The target is an anti-sigma factor antagonist from Planctomycetota, or possibly one domain of it. The site is a largely helical surface with adjoining loops, and the binder is a nanobody.

Target sequence: MADPTTRLKVKHQGGVSIVEFADRKILDELCIHEIQEELASLVDSKTAGNLLLSFKNVDHLSSAALGMLITLKRKVEEAKGQLKLSDINPQIFEVFKITRLNKIFDIHPTGDKAIASF

Starting nanobody: QVQLQESGGGLVQPGGSLRLSCAASGFILAFFLNYWVRQAPEKGLEWVSTIIGPGGTTYYKDSVKGRFTVSRDNAKNTLYLQMNSLKPEDAAQYYCATLSPYDILTSYRGQGTQVTVSS

Co-folded model of the target and the binder:
């Protein structure tokens, strides 16, 4: 059986779907489109639930990736779930602060703290 | 070459209105996260408003909600900030800014336009 290539690493724990990105850089439109498709499929395949995105492996984002996150947030909320983000590196987090995305998303310093807050 | 040019600043009395424009060239504004920041004398940069995504989802600093409106005309590749009911504390140099669609650690900011509010 050939191992499928995916942009997400997903674990389910205590009613929370925990997602890590395989890509260190989420910049180009193809990468973002494929990530968006995988996340949308994950949300669609489950009854409304809790989703954690860990940015532990992510060094770079584009503004298109931020737009994808906004769209994801709406999709999760329409499904009556909660979306949380964690492990955003300090340089990226400063951009969230200057643009006020840090007040729009529920952001935690670590995945463990985010999980505890569900 | 990516460029942002602000215009529309000026002197107004308290309660007055101004409309700031930010013309973008060298890139498609709608694909970027766009925001307004301002800087008063001897103060740091202060976030005012953000517009993100092709549909134009907007967010505002609490003190300007209901008074300021950020918008984008994608056909004209121009960002706007409509400022109503201006107060003396709104006086500042206003900058439009964008985040690169290729790396949010790369940002572009114009030279700014001055808004002065005095009686």
């Amino acid at each position: 059986m050939a191992d499928p290539t995916t942009r997400l690493k997903v674990k389910h724990q205590g009613g929370v779907s925990i997602v890590e990105f395989a890509d260190r850089k989420i910049l180009d439109e193809l990468c973002i489109h494929e990530i968006q498709e995988e996340l949308a499929s994950l949300v669609d395949s489950k009854t409304a639930g809790n989703l954690l995105l860990s940015f532990k492996n992510v060094d770079h984002l584009s503004s298109a990736a931020l737009g994808m996150l906004i769209t994801l947030k709406r999709k999760v909320e329409e499904a009556k779930g909660q979306l949380k983000l964690s492990d955003i590196n300090p340089q990226i987090f400063e951009v969230f602060k200057i643009t006020r995305l840090n007040k729009i998303f529920d952001i935690h310093p670590t995945g463990d703290k985010a999980i505890a807050s569900f | 070459q990516v460029q942002l040019q602000e215009s529309g600043g000026g002197l107004v009395q308290p309660g007055g209105s101004l409309r700031l424009s930010c013309a973008a060239s060298g890139f498609i504004l709608a694909f970027f996260l766009n925001y307004w920041v301002r800087q008063a004398p001897e103060k740091g940069l202060e976030w005012v408003s953000t517009i993100i995504g092709p549909g134009g989802t907007t967010y505002y600093k609490d003190s300007v909600k209901g008074r300021f409106t950020v918008s984008r005309d994608n056909a004209k590749n121009t960002l706007y900030l409509q400022m109503n009911s201006l107060k003396p504390e709104d006086a500042a140099q206003y900058y439009c800014a964008t985040l690169s669609p290729y790396d949010i650690l790369t940002s572009y900011r114009g030279q700014g336009t001055q808004v002065t509010v005095s009686s």

Nothing here is measured: all structures and effects on binding are a model's predictions. Residues are numbered sequentially along each chain, without an antibody numbering scheme. Each round mutates the reference, the best nanobody so far, which is initially the starting design.

## Round 1: Y35N

The binder's Y35, in CDR1, rests against the target's I98 and T99. Is predicted binding tighter or looser after Y35N?

Far looser. The model cannot place the variant reliably. Asparagine is probably too small and polar to cover the same surface.

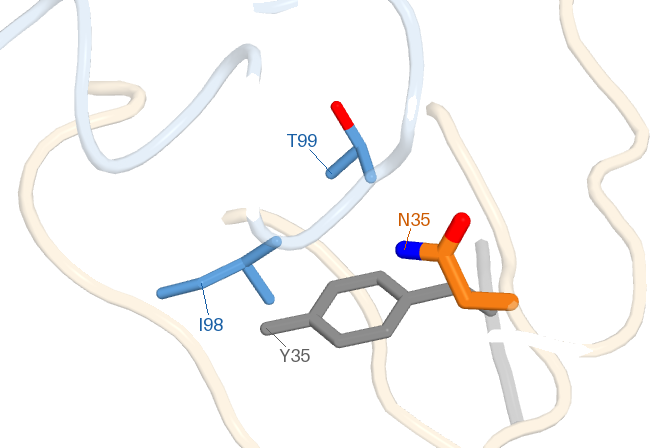
Y35N beside target I98 and T99, with the old side chain gray, the new one orange and target residues blue. Throughout, dashed lines are the polar contacts of just the one model drawn; the text follows the consensus of the predictions, so the two can differ.

## Round 2: I104Y

In CDR3, the binder's I104 contacts target L61, S62, L66 and V95, and shares a backbone hydrogen bond with L61. What's the likely effect of I104Y?

A large predicted loss in binding, with no dependable pose. Tyrosine may be too bulky here, pushing the paired backbones apart.

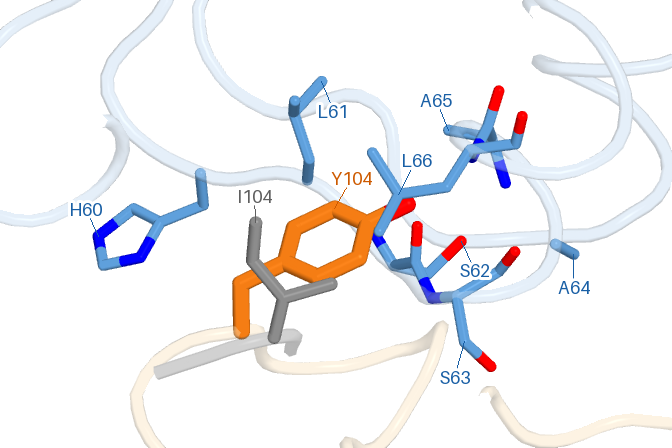
I104Y, laid onto the earlier design's pose, with target H60 through L66.

## Round 3: L99E+P101S+L105T

Also in CDR3, L99 meets target V95, P101 grazes target S62 and S63, and L105 lies against target Q91 and I92. True or false: L99E+P101S+L105T would outperform the reference?

False, it is predicted to bind less well, and its placement is uncertain. Replacing leucines with polar residues may cost hydrophobic contact, but no single mutation can be blamed.

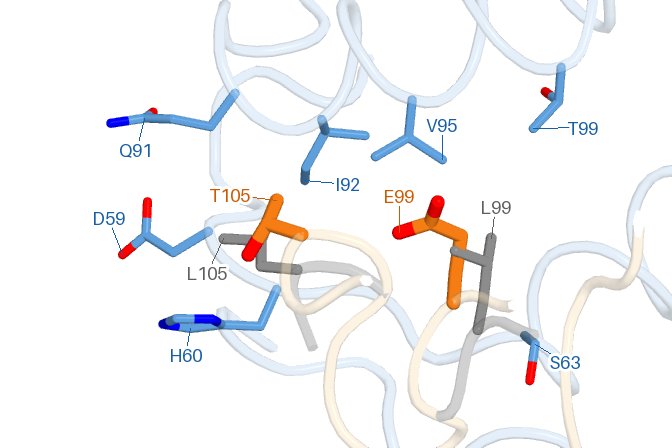
L105T and L99E with target residues including Q91, I92 and V95.

## Round 4: I52H

The binder's I52, in CDR2, sits against target L66 and I70. What is the expected outcome of I52H?

Probably diminished binding. The new contacts are unclear, but polar histidine seems a poor partner for these aliphatic side chains.

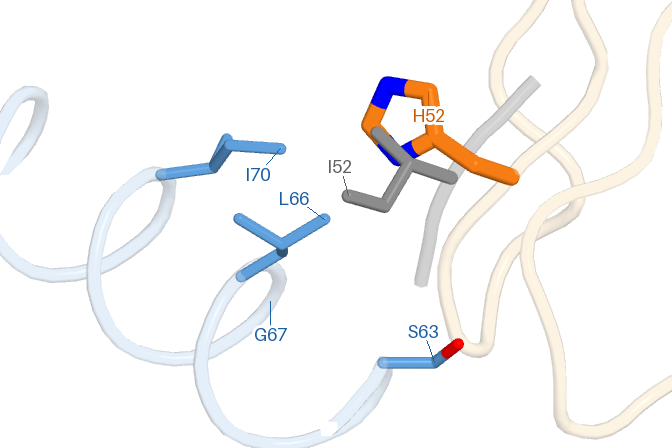
I52H beside target S63, L66, G67 and I70.

## Round 5: L33K

The binder's L33, in CDR1, touches target T99 and L101. Is L33K bad news for binding?

Yes, very bad news in the prediction, which yields no trustworthy pose. Lysine would presumably bury a charge in a largely nonpolar spot.

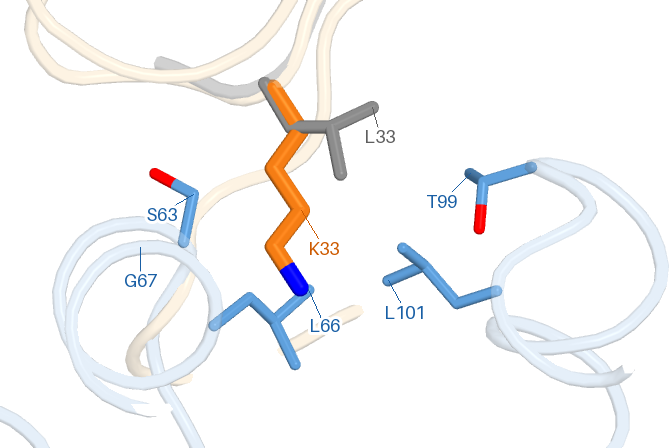
L33K, laid onto the earlier design's pose, near target L66, T99 and L101.

## Round 6: F31W

The binder's F31, in CDR1, makes no consistent contact with the target. Tighter or looser after F31W?

Neither, really, as modelled, so the reference stays. Tryptophan finds no lasting contact either, which may be why its larger ring adds nothing.

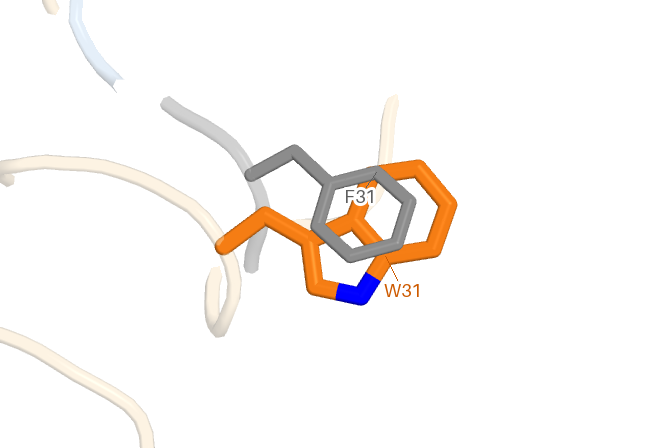
F31W, with no target residue close enough to draw.

## Round 7: Y59D

In CDR2, Y59 leans on the target's I104. What is Y59D likely to do?

Likely weaken binding. The model settles on no reliable arrangement, and a short, charged aspartate probably cannot replace a ring against isoleucine.

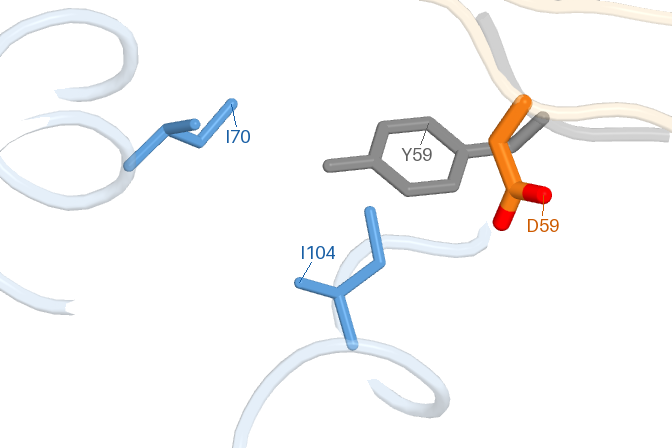
Y59D beside target I70 and I104.

## Round 8: F31I+L33Y+I52L

The binder's F31 has no regular partner, its L33 meets target T99 and L101, and its I52 meets target L66 and I70. True or false: F31I+L33Y+I52L would beat the reference?

False, it is expected to underperform, and its contacts are uncertain. All the replacements are fairly hydrophobic, suggesting that shape matters too, though their effects cannot be separated.

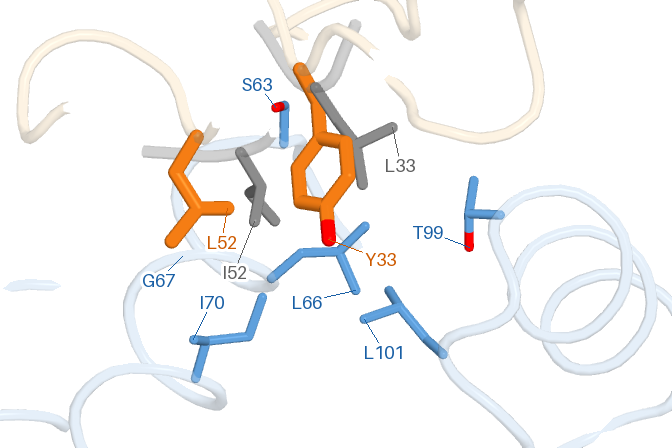
L33Y and I52L near target L66, I70, T99 and L101.

## Round 9: F32S+Y59I+D103W

In CDR1, F32 brushes target S63. The binder's Y59 touches target I104, and CDR3's D103 hydrogen-bonds to target H60. What should we expect from F32S+Y59I+D103W?

Probably weaker binding, with no clear pose. Tryptophan removes the carboxylate that suits H60, but either lost aromatic ring could also contribute.

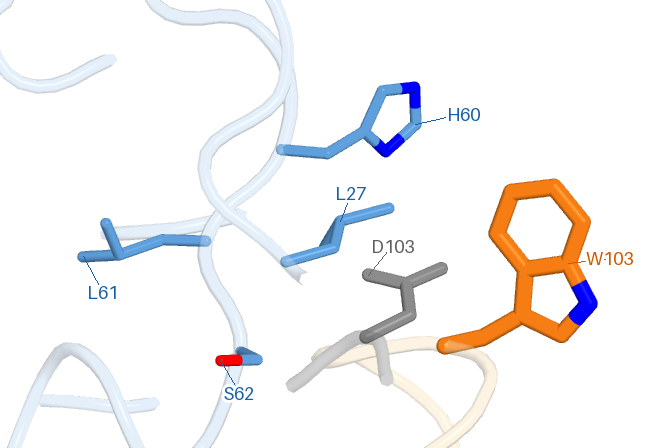
D103W beside target L27, H60, L61 and S62.

## Round 10: T57Y

The binder's T57, in CDR2, has no stable contact with the target. Does T57Y spell trouble for binding?

No, it's good news: predicted binding improves, and this variant becomes the reference. Y57 reaches target I70 and I104. The binder's Y59 also gains contact with target R100 and L101, and a hydrogen bond to the backbone of target T99. The new ring probably covers hydrophobic surface beyond threonine's reach and may help seat its neighbour.

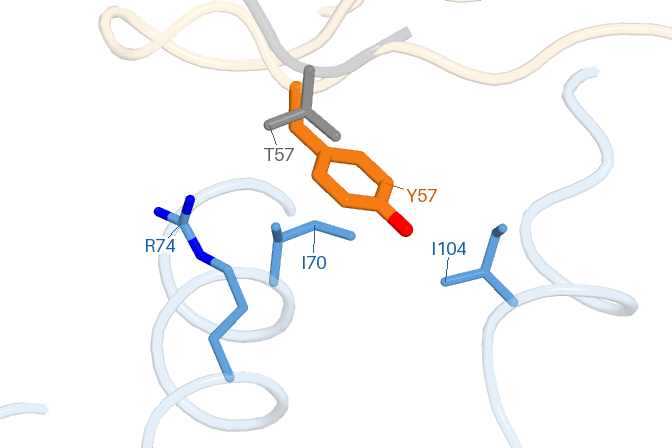
T57Y beside target I70, R74 and I104.

## Round 11: F31Y+L99D+Y102W

The binder's F31 now skims target S63 and A64, while its L99 contacts target V95 and T99. In CDR3, Y102 grazes target L27 and L61. Tighter or looser after F31Y+L99D+Y102W?

Far looser, by prediction, and without a credible pose. Aspartate's charge beside V95 is a plausible cause, although this round does not isolate it.

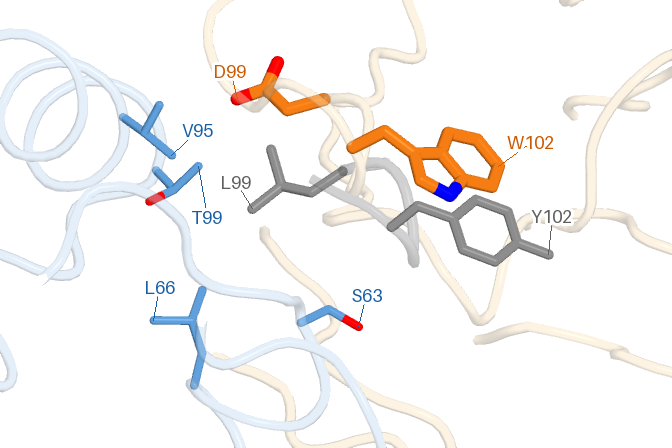
L99D and Y102W with target S63, L66, V95 and T99.

## Round 12: F31N

The binder's F31 has only that glancing contact with target S63 and A64. What's the likely effect of F31N?

Likely a gain in binding, and the mutation joins T57Y in the reference. Asparagine touches the same residues just as lightly, so the contacts do not explain the gain.

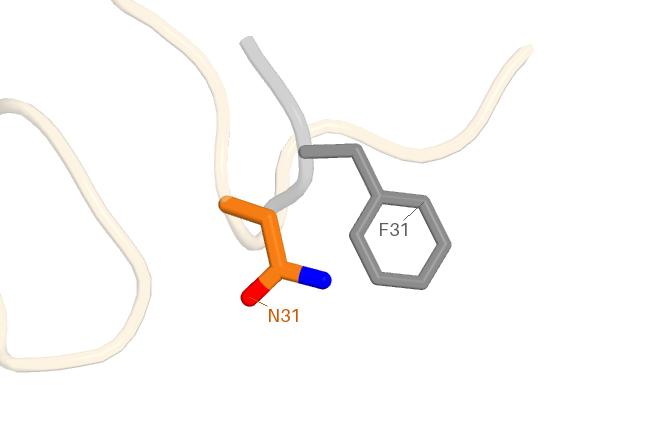
F31N, with no target residue near enough to draw.

## Round 13: L99V

The binder's L99 lies against target V95 and T99. True or false: L99V would bind better than the reference?

False, it is predicted to bind worse. Valine keeps V95 but loses T99, and the binder's L33 loses a backbone hydrogen bond to target S63. Although hydrophobic, valine seems too short.

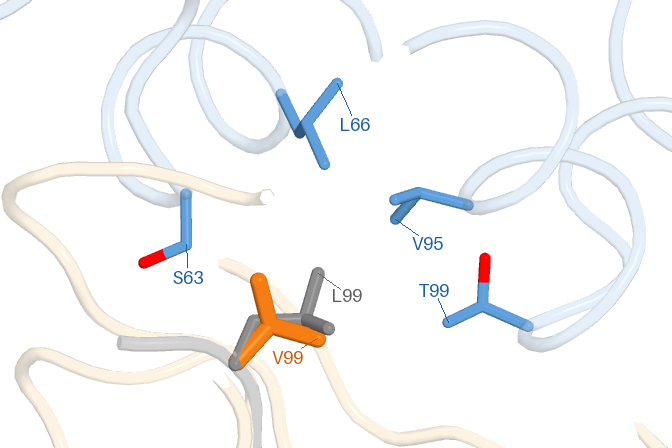
L99V beside target S63, L66, V95 and T99.

## Round 14: F32Y

In the reference, F32 rests on target S63. What is the expected outcome of F32Y?

Probably unchanged binding, so the mutation is not kept. Tyrosine rests on S63 too, while a backbone hydrogen bond to that serine passes from binder L33 to binder S100, apparently an even trade.

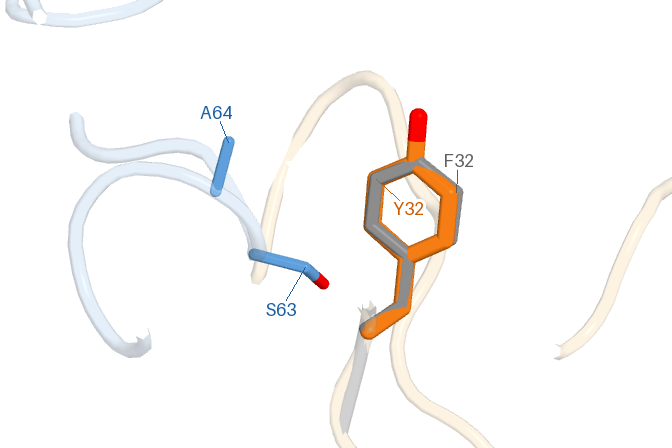
F32Y beside target S63 and A64.

## Round 15: I28T+F32T+T106K

Neither I28 in CDR1 nor T106 in CDR3 consistently touches the target, while the binder's F32 meets target S63. Is I28T+F32T+T106K bad news for binding?

No, the prediction is good news, and all three mutations enter the reference. T32 hydrogen-bonds to S63, and the backbone bond to S63 again moves from binder L33 to S100. T28 and K106 find no regular partners. Threonine's hydroxyl plausibly suits the serine, but the credit belongs to the set.

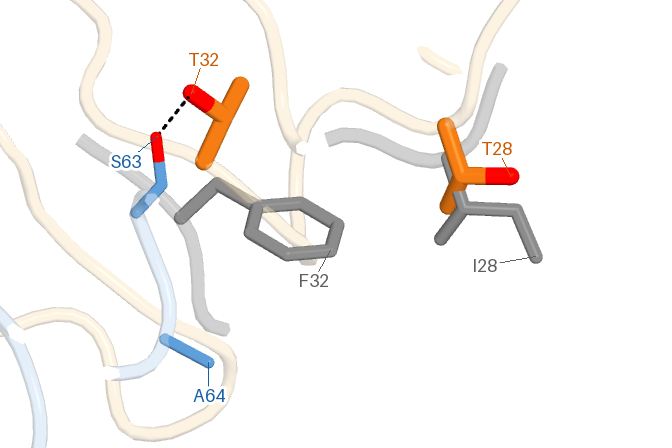
F32T and I28T with target S63 and A64.

## Round 16: Y102R

The binder's Y102 lightly brushes target L27, L61 and S62. Tighter or looser after Y102R?

Neither, according to the model, and tyrosine stays. Arginine makes the same faint contacts, perhaps leaving its charge in water.

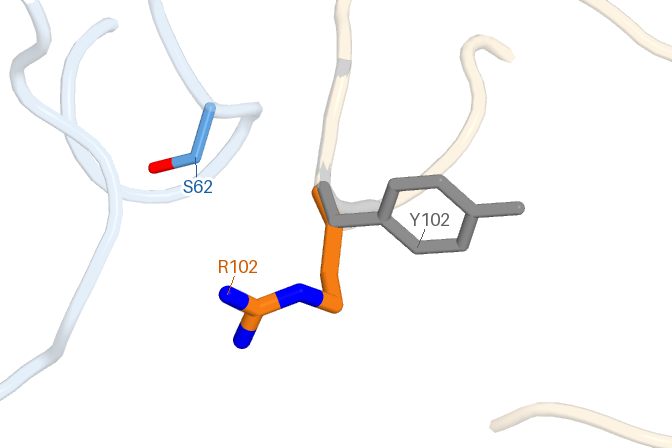
Y102R beside target S62.

## Round 17: L99S

The binder's L99 still spans target V95 and T99. What's the likely effect of L99S?

Likely a loss in binding. Serine hydrogen-bonds to target S63, and binder L33 regains its backbone bond there. However, binder T32 and P101 lose their bonds to S63, and L33 parts from target L101. The new bonds apparently cannot repay these losses and the missing leucine contacts.

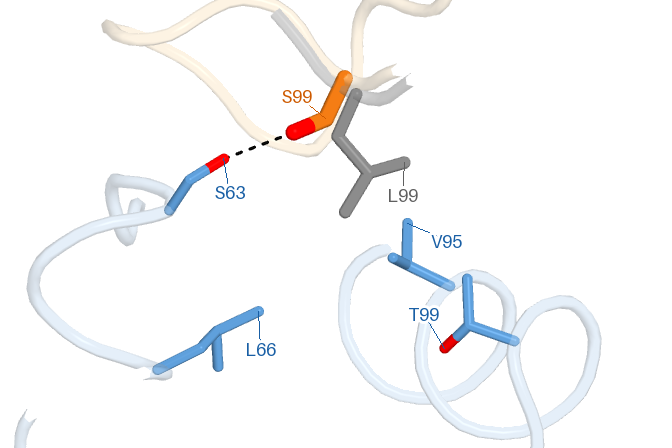
L99S beside target S63, L66, V95 and T99.

## Round 18: Y102T

The binder's Y102 remains at the fringe of target L27, L61 and S62. True or false: Y102T would outperform the reference?

False, the two tie in predicted binding, and the reference stands. Threonine grazes the same residues, so this position seems to tolerate quite different side chains.

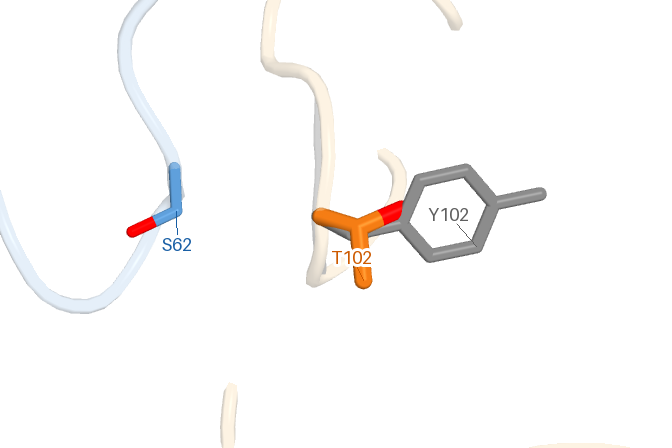
Y102T beside target S62.

## What the target wants

The best design is that of round 15, carrying I28T+F31N+F32T+T57Y+T106K. It is predicted to bind far better than the start, with a confidently modelled interface.

Final nanobody: QVQLQESGGGLVQPGGSLRLSCAASGFTLANTLNYWVRQAPEKGLEWVSTIIGPGGYTYYKDSVKGRFTVSRDNAKNTLYLQMNSLKPEDAAQYYCATLSPYDILKSYRGQGTQVTVSS

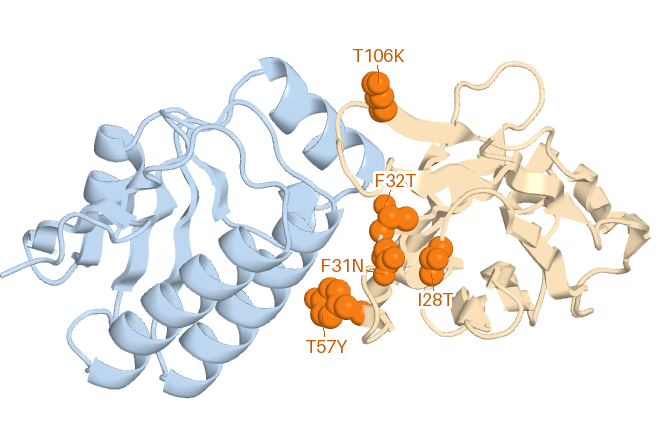
The final complex, with the target pale blue, the binder pale orange and side chains that differ from the start as orange spheres.

The predictions favor well-fitted hydrophobic side chains against the target's helices. On the binder, these are L33, Y35 and L99 around target T99, I52 against target L66 and I70, and I104 against target L61, L66 and V95. They also favor tyrosines in CDR2: Y57 ends up against target I70 and R74, and Y59 against target R100, L101 and I104. The binder's framework W47 and CDR3 L105 extend the contact, though neither is tested alone.

Hydrogen bonds complete the modelled interface. Binder T50 and Y59 engage the backbone of target T99, binder T32, S100 and P101 engage target S63, and binder I104 pairs its backbone with target L61. At the margins, binder position 31 does better with asparagine than phenylalanine, and position 102 accepts tyrosine, arginine or threonine.

The predictions argue against lysine at binder position 33, aspartate at 59, polar replacements at 35 and 52, shorter side chains at 99 and a bulky ring at 104.